# Designing a minibinder against a Maricaulis RelE/ParE toxin

Our target is a type II toxin-antitoxin system RelE/ParE family toxin from Maricaulis.

Target sequence: MKVVRLSSFDRNARKAGVTEGLVADLARRLVEDPTVGDVIKGTGGVRKIRFALPGRGRSGGGRAIYLALVVEETIFLILAYKKASQEDLTAEQKKRIRALVEELKR

Starting minibinder: MTELKEPSYQPLSDFVFELFKKKYPNSPVFVSIELNILDKIEKSSSKEVTVTLNVFDTISGKRYRITITFDKEKKGDKYKYIAKSYKIVEVSQ

The predicted pose of the binder on its target:
């Protein structure tokens, strides 16, 4: 099972304060069970998973958006964000993600 | 040297993982792929295309930069991409 970090994930993970150690922990969880996250409707099979963010403010957990292609043995990390910054993907984000999913499956 | 089957996310990620595993067979790794890197490969007018990708070893925490040079060989209406050389360099944080 391969894990591929898209530049959008790296950019947003940095904004959300997601460390490389947290990304490694997330990747291990996803390799063990690629279906652990909840499917996001309208995205072509993209899932959302929670993970803990360290912080003094109890600002709470992080969210990661990923696509698991089990047959291809590949997981794409698409986005990361703080729960406090965004609860759900917007309709515009879902449209962009659906288009990206078609490229990732090619 | 091996052939890149298609300039798309899956074949490129497979190719990079295989190259990295040859040198570091026991390390789980991540590959960072820029969204526009495939366009750079396809749209290059040069007979040689060089791409650079970041690789992260999840156990050691080490970061690597892999640079691959492909020969673009015309085959009918399509191009065939043959890895001519590659270089893996550990980078500081």
């Amino acid at each position: 099972m391969k894990v591929v970090r898209l530049s959008s994930f790296d950019r947003n993970a940095r904004k959300a304060g997601v460390t490389e150690g947290l990304v490694a922990d997330l990747a291990r969880r996803l390799v063990e069970d690629p279906t652990v996250g909840d499917v996001i409707k309208g995205t072509g099979g993209v899932r959302k998973i929670r993970f803990a963010l360290p912080g003094r403010g109890r600002s709470g957990g992080g969210r990661a958006i990923y696509l698991a292609l089990v047959v291809e043995e590949t997981i794409f990390l698409i986005l990361a964000y703080k729960k406090a910054s965004q609860e759900d993907l917007t309709a515009e984000q879902k449209k962009r993600i659906r288009a990206l999913v078609e490229e990732l499956k090619r | 040297m091996t052939e890149l089957k298609e300039p798309s996310y899956q074949p490129l990620s497979d190719f990079v993982f295989e190259l990295f595993k040859k040198k570091y067979p026991n390390s789980p790794v991540f590959v960072s792929i820029e969204l526009n890197i495939l366009d750079k490969i396809e749209k290059s007018s040069s007979k040689e295309v060089t791409v650079t990708l970041n690789v992260f070893d999840t156990i050691s925490g080490k970061r690597y930069r892999i640079t691959i040079t492909f020969d673009k060989e015309k085959k009918g209406d399509k191009y065939k991409y043959i890895a001519k050389s590659y270089k893996i360099v550990e980078v500081s944080q």

All the structures and binding effects we discuss come from computation, and none has been measured.

## 1. Candidate Q10F/F17K

The Q10F/F17K variant is thought to leave our starting binder less able to bind the target. Both mutations sit in the binder's first helix, where one adds an aromatic ring and the other trades a ring for a positive charge. Neither design can be placed reliably on the target, so we have no contacts to explain the loss.

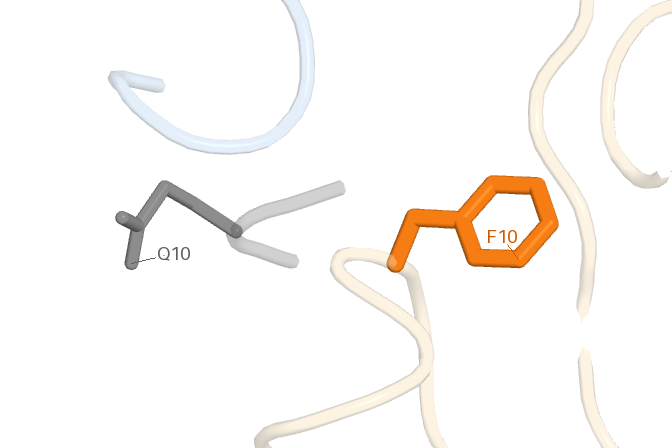
Q10F, with the old binder overlaid on the new pose and no target residue near enough to draw; close-ups show old side chains in gray, new ones in orange and target residues in blue. These views use one predicted model apiece and draw its polar contacts as dashes; the text follows the consensus of the predictions, so the two can differ.

## 2. Candidate F17K

For F17K alone, we flag a possible loss of affinity against the starting design. So the lysine is unfavorable even without Q10F, though the binding geometry remains too uncertain to tell us why.

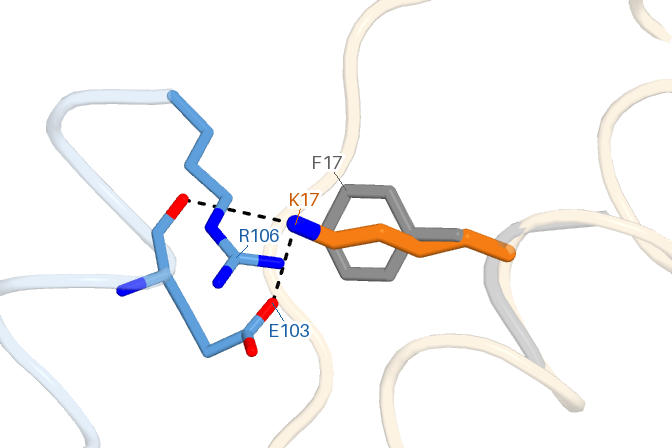
F17K, with the old binder overlaid on the new pose, beside target E103 and R106.

## 3. Candidate Q10F/I33Y

The predicted outcome for Q10F/I33Y, compared with the starting design, is a loss. This pair puts large aromatic side chains into the binder's first helix and first strand. Again no dependable arrangement emerges, and we cannot divide the blame between them.

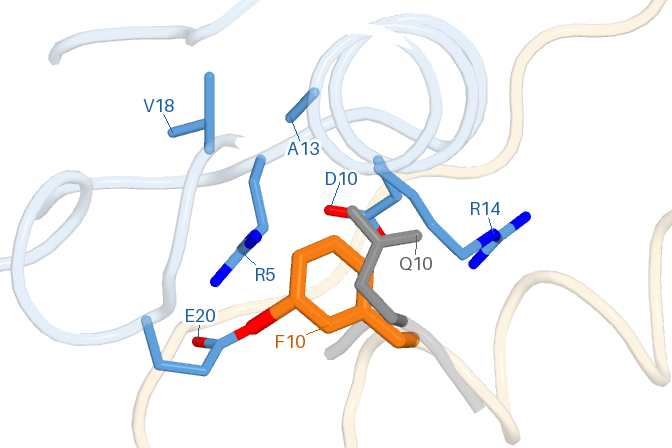
Q10F, with the old binder overlaid on the new pose, among target R5, D10, A13, R14, V18 and E20.

## 4. Candidate V31I/I33L

With V31I/I33L in place, the binder is predicted to outperform the starting design, and we carry both mutations forward.

Now we have an interface to look at. In the binder's first strand, I31 forms backbone hydrogen bonds with target V3 and R5. L33 continues the pattern with target R5 and S7, and rests against target V4. This is how neighboring strands pair in a β-sheet. Since those bonds belong to the backbone, the new hydrophobic side chains presumably help by settling the strand into position, though we cannot credit either one alone.

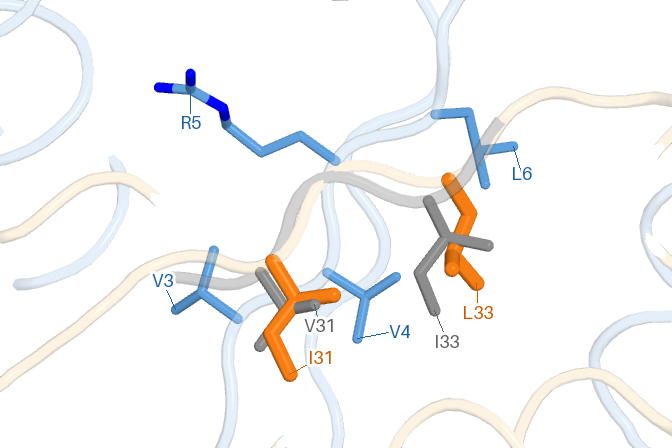
V31I and I33L alongside target V3, V4, R5 and L6.

## 5. Candidate F30I

F30I is expected to make the binder bind the target far better, and it joins the best design so far.

In the same strand, F30 lay against target V3, R5, V23, A24 and A27. Isoleucine keeps all of these but A24. Meanwhile, binder S32 moves its hydrogen bond from target D10 to R5, and binder Y9 and Q10 pick up target F76 and E72, respectively. A plausible reading is that the ring was too bulky for this patch, and a slimmer hydrophobic side chain lets the whole binder seat better.

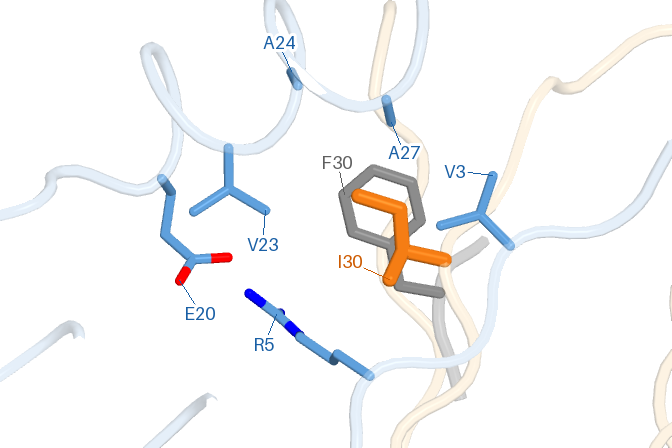
F30I amid target V3, R5, E20, V23, A24 and A27.

## 6. Candidate F17K

In this new background, F17K is thought to leave the binder much less able to bind than the best design so far.

This time we can see what is given up. Binder F17 leans against target K2, whose long hydrocarbon stem can suit an aromatic ring. With lysine there, the complex is no longer well defined. It probably both loses that packing and brings positive charges together.

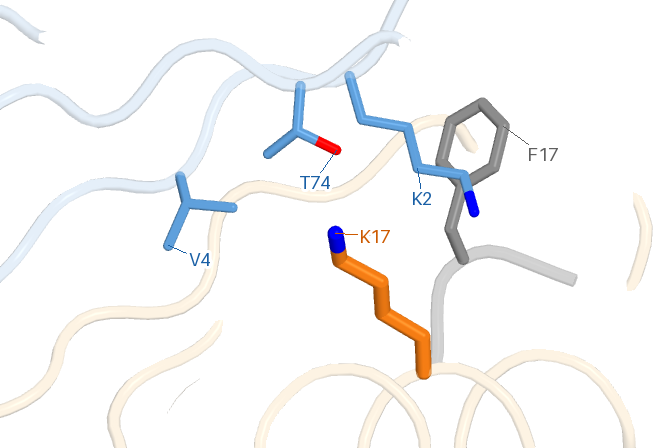
F17K near target K2, V4 and T74.

## 7. Candidate E6F

We flag E6F as probably neutral for affinity, and we keep E6. This binder loop residue only grazes target R106, whether it is glutamate or phenylalanine. Binder I30 loses touch with target V23, at no apparent cost. Position 6 seems too peripheral for either a charge or a ring to matter much.

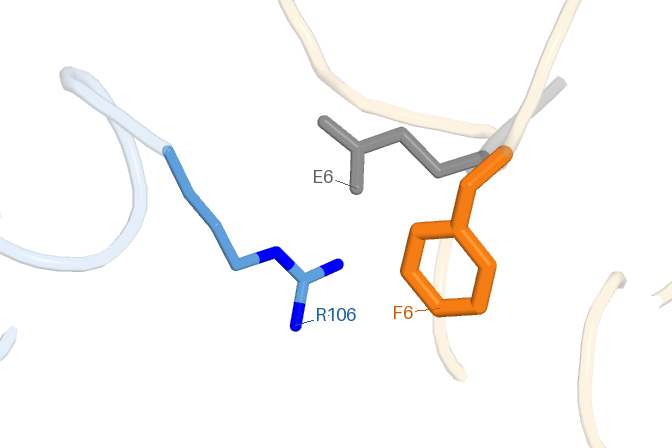
E6F beside target R106.

## 8. Candidate E34I/L35G

Against the best design so far, the computed outcome for E34I/L35G is a loss.

Both positions lie in the loop after the binder's first strand. E34 only brushed target S7, and isoleucine finds target V4. But L35 nestled against target L6 and L100 and made a backbone hydrogen bond to S7, while glycine holds no lasting contact. Farther off, binder F56 and R63 leave target E20, although binder Y9 gains target L6 and binder T58 gains a backbone hydrogen bond with target R28. Removing the leucine's hydrophobic anchor is the likely cost, but the pair does not isolate it.

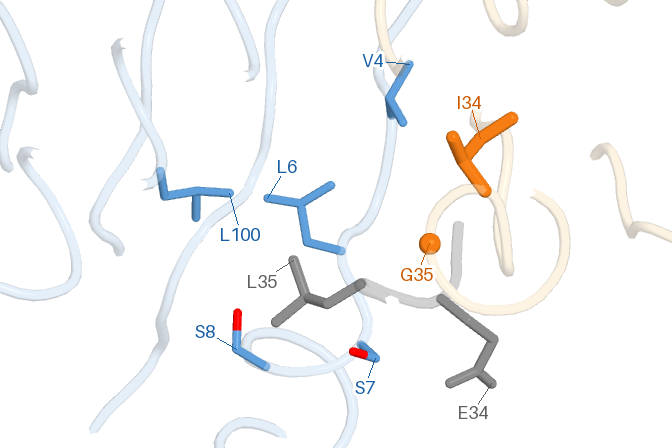
E34I and L35G with target V4, L6, S7, S8 and L100.

## 9. Candidate F17R

With F17R in place, the binder is predicted to fall far short of the best design so far. The ring that met target K2 is gone, and the model cannot settle on a binding mode. Arginine behaves like lysine here, which supports the idea that a positive side chain is a poor neighbor for K2.

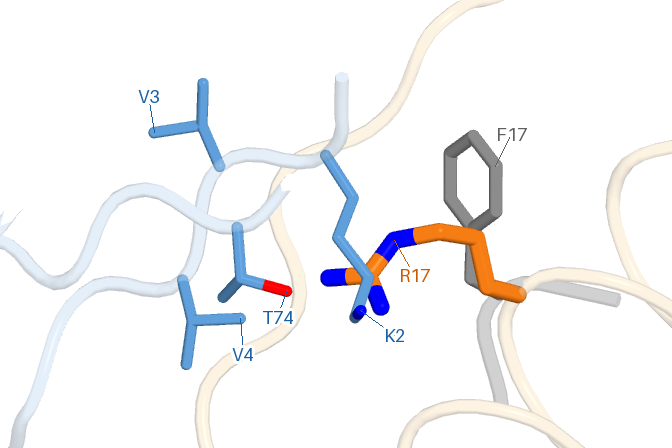
F17R, with the variant overlaid on the earlier design's pose, near target K2, V3, V4 and T74.

## 10. Candidate S13T/F17P

S13T/F17P is expected to make the binder bind much worse than the best design so far.

Locally, little looks amiss. T13 sits against target K2 and V4, which serine only skimmed, and P17 still touches K2. Elsewhere, binder Y9 loses target F76 and binder L35 loses its backbone hydrogen bond to target S7. New contacts, from binder Y9 to target E103, I31 to V4 and L38 to R106, do not compensate. Proline lacks the backbone NH that a helix needs, so it may distort the first helix, although T13 could also contribute.

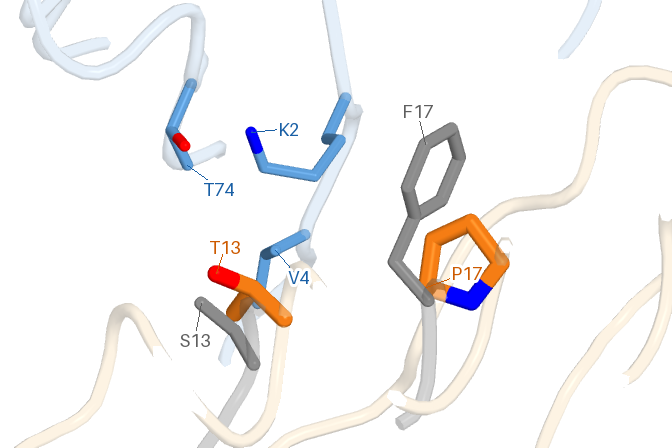
S13T and F17P near target K2, V4 and T74.

## 11. Candidate L38I

The L38I variant is thought to leave the binder better able to bind, so it becomes the best design so far.

Yet neither side chain, in the binder's second helix, keeps steady contact with the target. The differences appear elsewhere. Binder Q10 shifts from target E72 to V71, touching it and hydrogen bonding to its backbone, and binder E34 gains a hydrogen bond to target S7. We can only infer an indirect effect, perhaps through the binder's own packing.

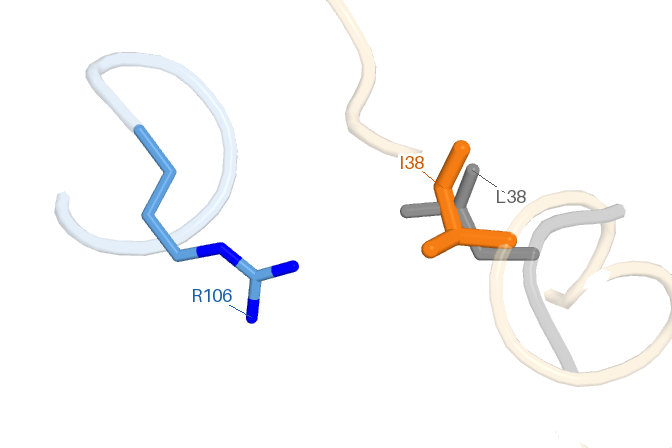
L38I with target R106.

## 12. Candidate Q10V

For Q10V, we flag a possible large drop in affinity from the best design so far.

Binder Q10 reaches from the first helix to touch target V71 and F76, and it hydrogen bonds to T74 and the backbone of V71. With valine, we lose any trustworthy placement. Valine is shorter, has no polar tip and is less comfortable in a helix, and any of these could matter. The earlier Q10F pairs also fared worse in the predictions, though they isolate nothing.

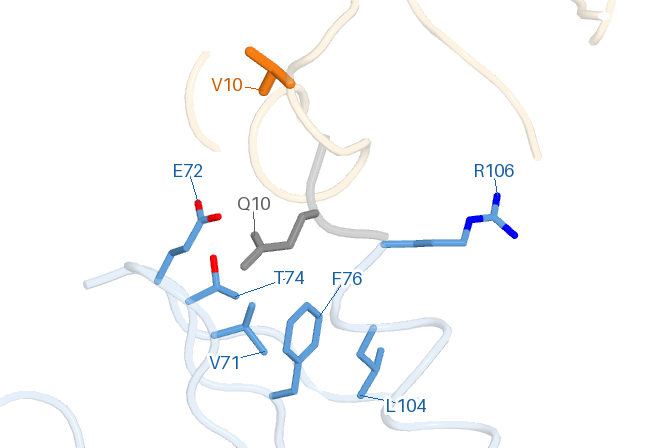
Q10V, with the variant overlaid on the earlier design's pose, near target V71, E72, T74, F76, L104 and R106.

## 13. Candidate Y9W

The predicted outcome for Y9W, set against the best design so far, is a large loss. Binder Y9, also in the first helix, fits among target L6, F76, E103 and L104, a mostly hydrophobic site. With tryptophan, the binder has no clear place on the target. Its double ring may simply need more room than the site offers.

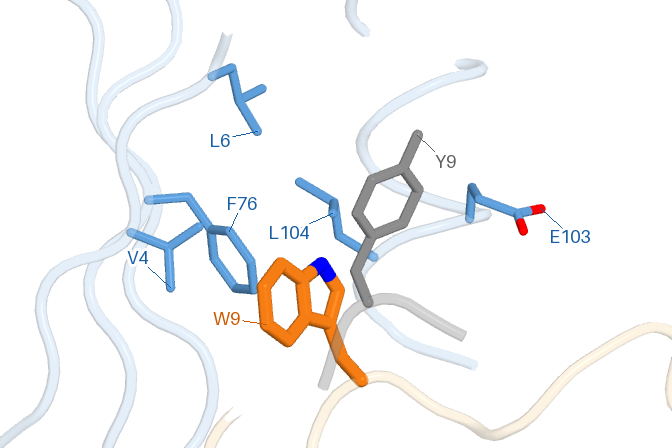
Y9W among target V4, L6, F76, E103 and L104.

## 14. Candidate Y9V

With Y9V in place, the binder is predicted roughly to match the best design so far, and we retain Y9.

Valine keeps target F76 and L104 but no longer reaches L6 or E103. Binder Q10 also lets go of target V71's side chain, binder L33 of target V4, and binder E34 of its hydrogen bond to target S7. Taken with tryptophan, this suggests that modest hydrophobic contact is enough at position 9, and that overfilling is the greater risk.

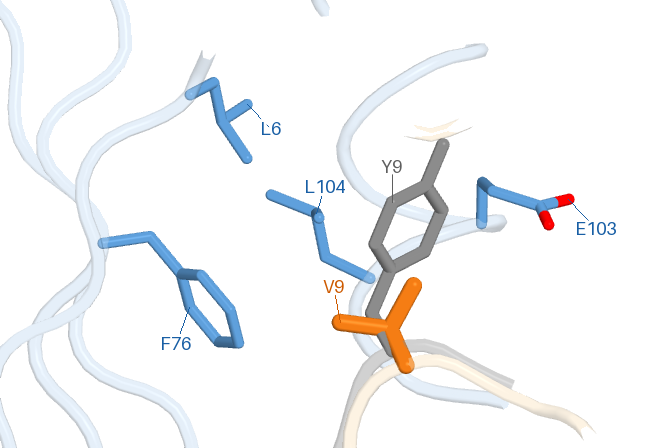
Y9V among target L6, F76, E103 and L104.

## 15. Candidate I31P

I31P is expected to make the binder bind far worse than the best design so far. Binder I31 pairs through its backbone with target V3 and R5, and with proline no reliable complex forms in the model. Proline cannot donate a backbone hydrogen bond and tends to kink a strand, so it probably breaks the pairing.

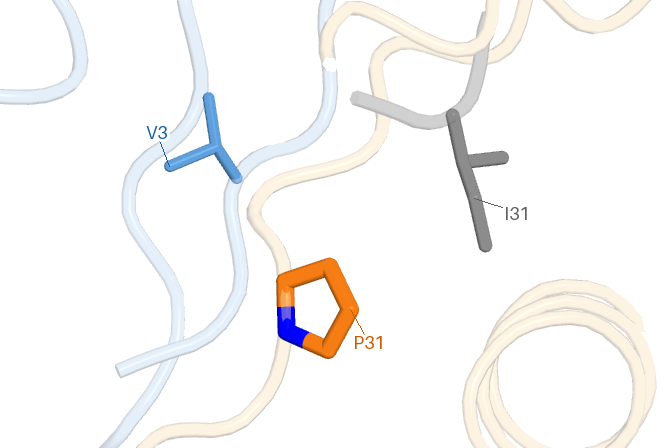
I31P, with the variant overlaid on the earlier design's pose, beside target V3.

## 16. Candidate L33K

The L33K variant is thought to leave the binder far less able to bind than the best design so far.

Binder L33 covers target V4 while its backbone bonds to R5 and S7. Lysine could in principle make the same backbone bonds, yet the binder's position becomes uncertain. So the side chain appears to matter too, perhaps because a charge is costly to bury in this hydrophobic spot.

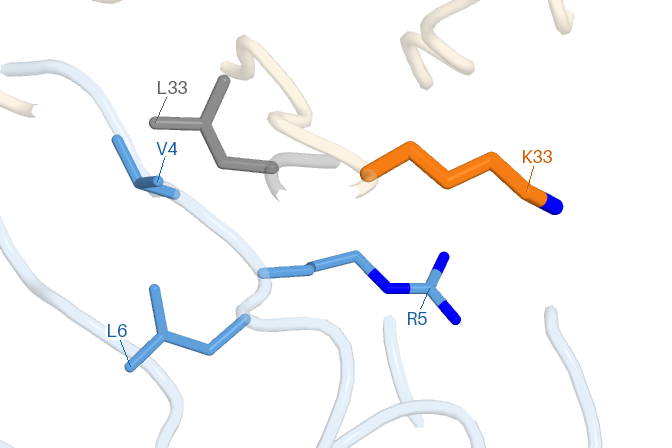
L33K alongside target V4, R5 and L6.

## 17. Candidate I30M

We flag I30M as likely to leave affinity about the same, and I30 stays.

Methionine holds on to target V3, R5 and V23 but gives up A27. Binder Q10 loses its hydrogen bonds to target V71 and T74, and binder S32 its bond to target R5, so these may be individually dispensable. The patch seems to accept a branched or a flexible hydrophobic chain more readily than the original ring.

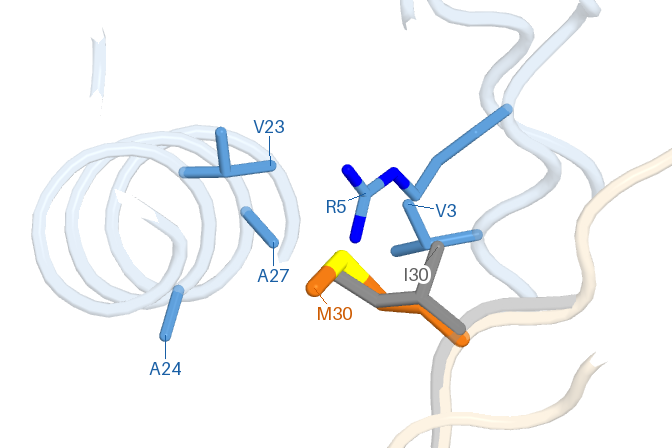
I30M amid target V3, R5, V23, A24 and A27.

## 18. Candidate K43N

The computed outcome for K43N, relative to the best design so far, is a gain, and we carry it forward.

Position 43, in the binder's second helix, stays clear of steady target contact with either residue. Binder Q10 leaves target V71 and F76 and settles against E72 and T74. Removing a positive charge might help against a target rich in lysine and arginine, but the contacts do not explain the gain.

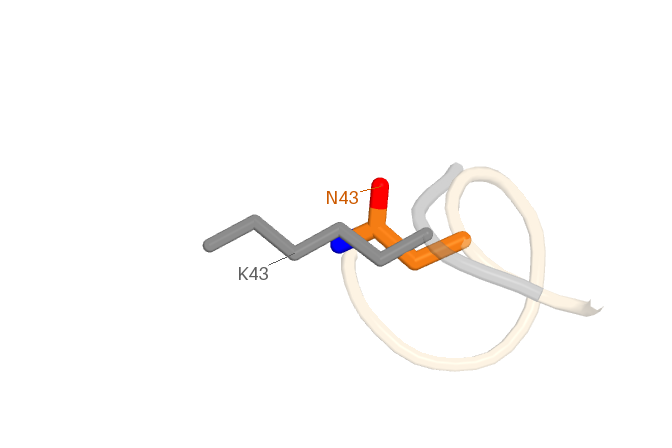
K43N, with no target residue near enough to draw.

## 19. Candidate S8D

With S8D in place, the binder is predicted to perform far below the best design so far.

Binder S8, in the loop just before the first helix, touches target R106 and hydrogen bonds to its backbone. You might expect aspartate to welcome an arginine, but the modelled complex loses definition. Serine's hydroxyl can donate a hydrogen bond, whereas charged aspartate cannot and may be repelled by backbone oxygens. That could explain the loss.

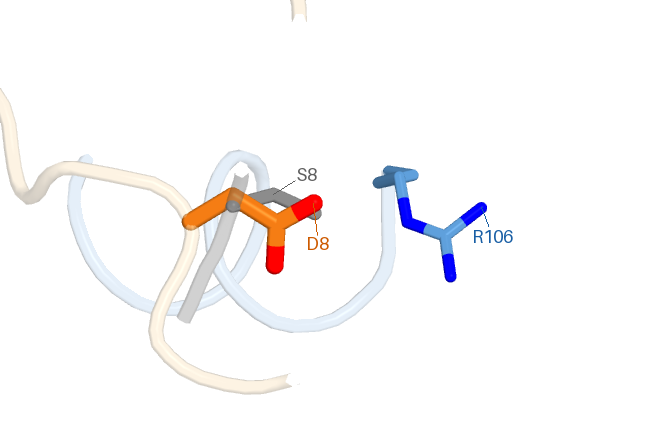
S8D beside target R106.

## What this target wants from a binder

The best design overall is candidate 18, which carries F30I/V31I/I33L/L38I/K43N. It is predicted to bind far better than the start, and its interface is modelled with confidence.

Final sequence: MTELKEPSYQPLSDFVFELFKKKYPNSPVIISLELNIIDKIENSSSKEVTVTLNVFDTISGKRYRITITFDKEKKGDKYKYIAKSYKIVEVSQ

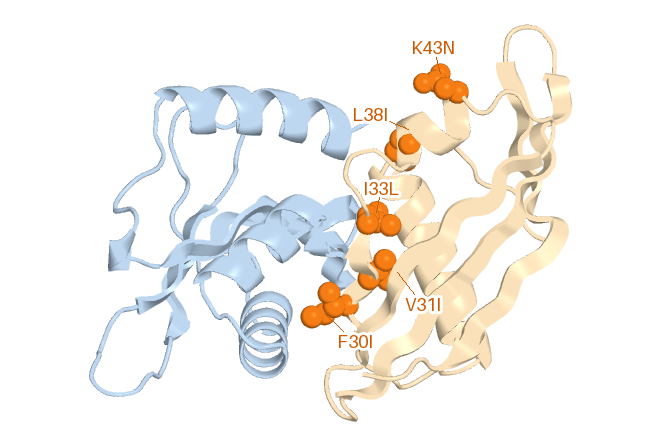
The whole final complex, with the target in pale blue, the binder in pale orange and the side chains that differ from the start as orange spheres.

The predictions favor a binder strand that pairs with the target's V3 to S7 stretch, through the backbones of I31 and L33. They favor aliphatic side chains along it: isoleucine or methionine at 30 for the patch around target V3 and V23, isoleucine at 31, leucine at 33 over target V4 and, less certainly, leucine at 35 against target L6 and L100.

In and just before the binder's first helix, they favor serine at 8 for the backbone of target R106, tyrosine or valine at 9 against target F76 and L104, and glutamine at 10 near target T74. Target K2 is met by the ring of binder F17 and a salt bridge from binder D14. Binder F56 and R63 meet target E20, and binder T58 meets target A24, though these supporting positions, like D14, go untested. Away from the interface, I38 and N43 are favored for reasons that remain unclear.

The predictions argue against positive charge at binder positions 17 and 33, aspartate at 8, valine at 10, tryptophan at 9 and phenylalanine at 30. They also disfavor proline in the pairing strand, and probably in the first helix.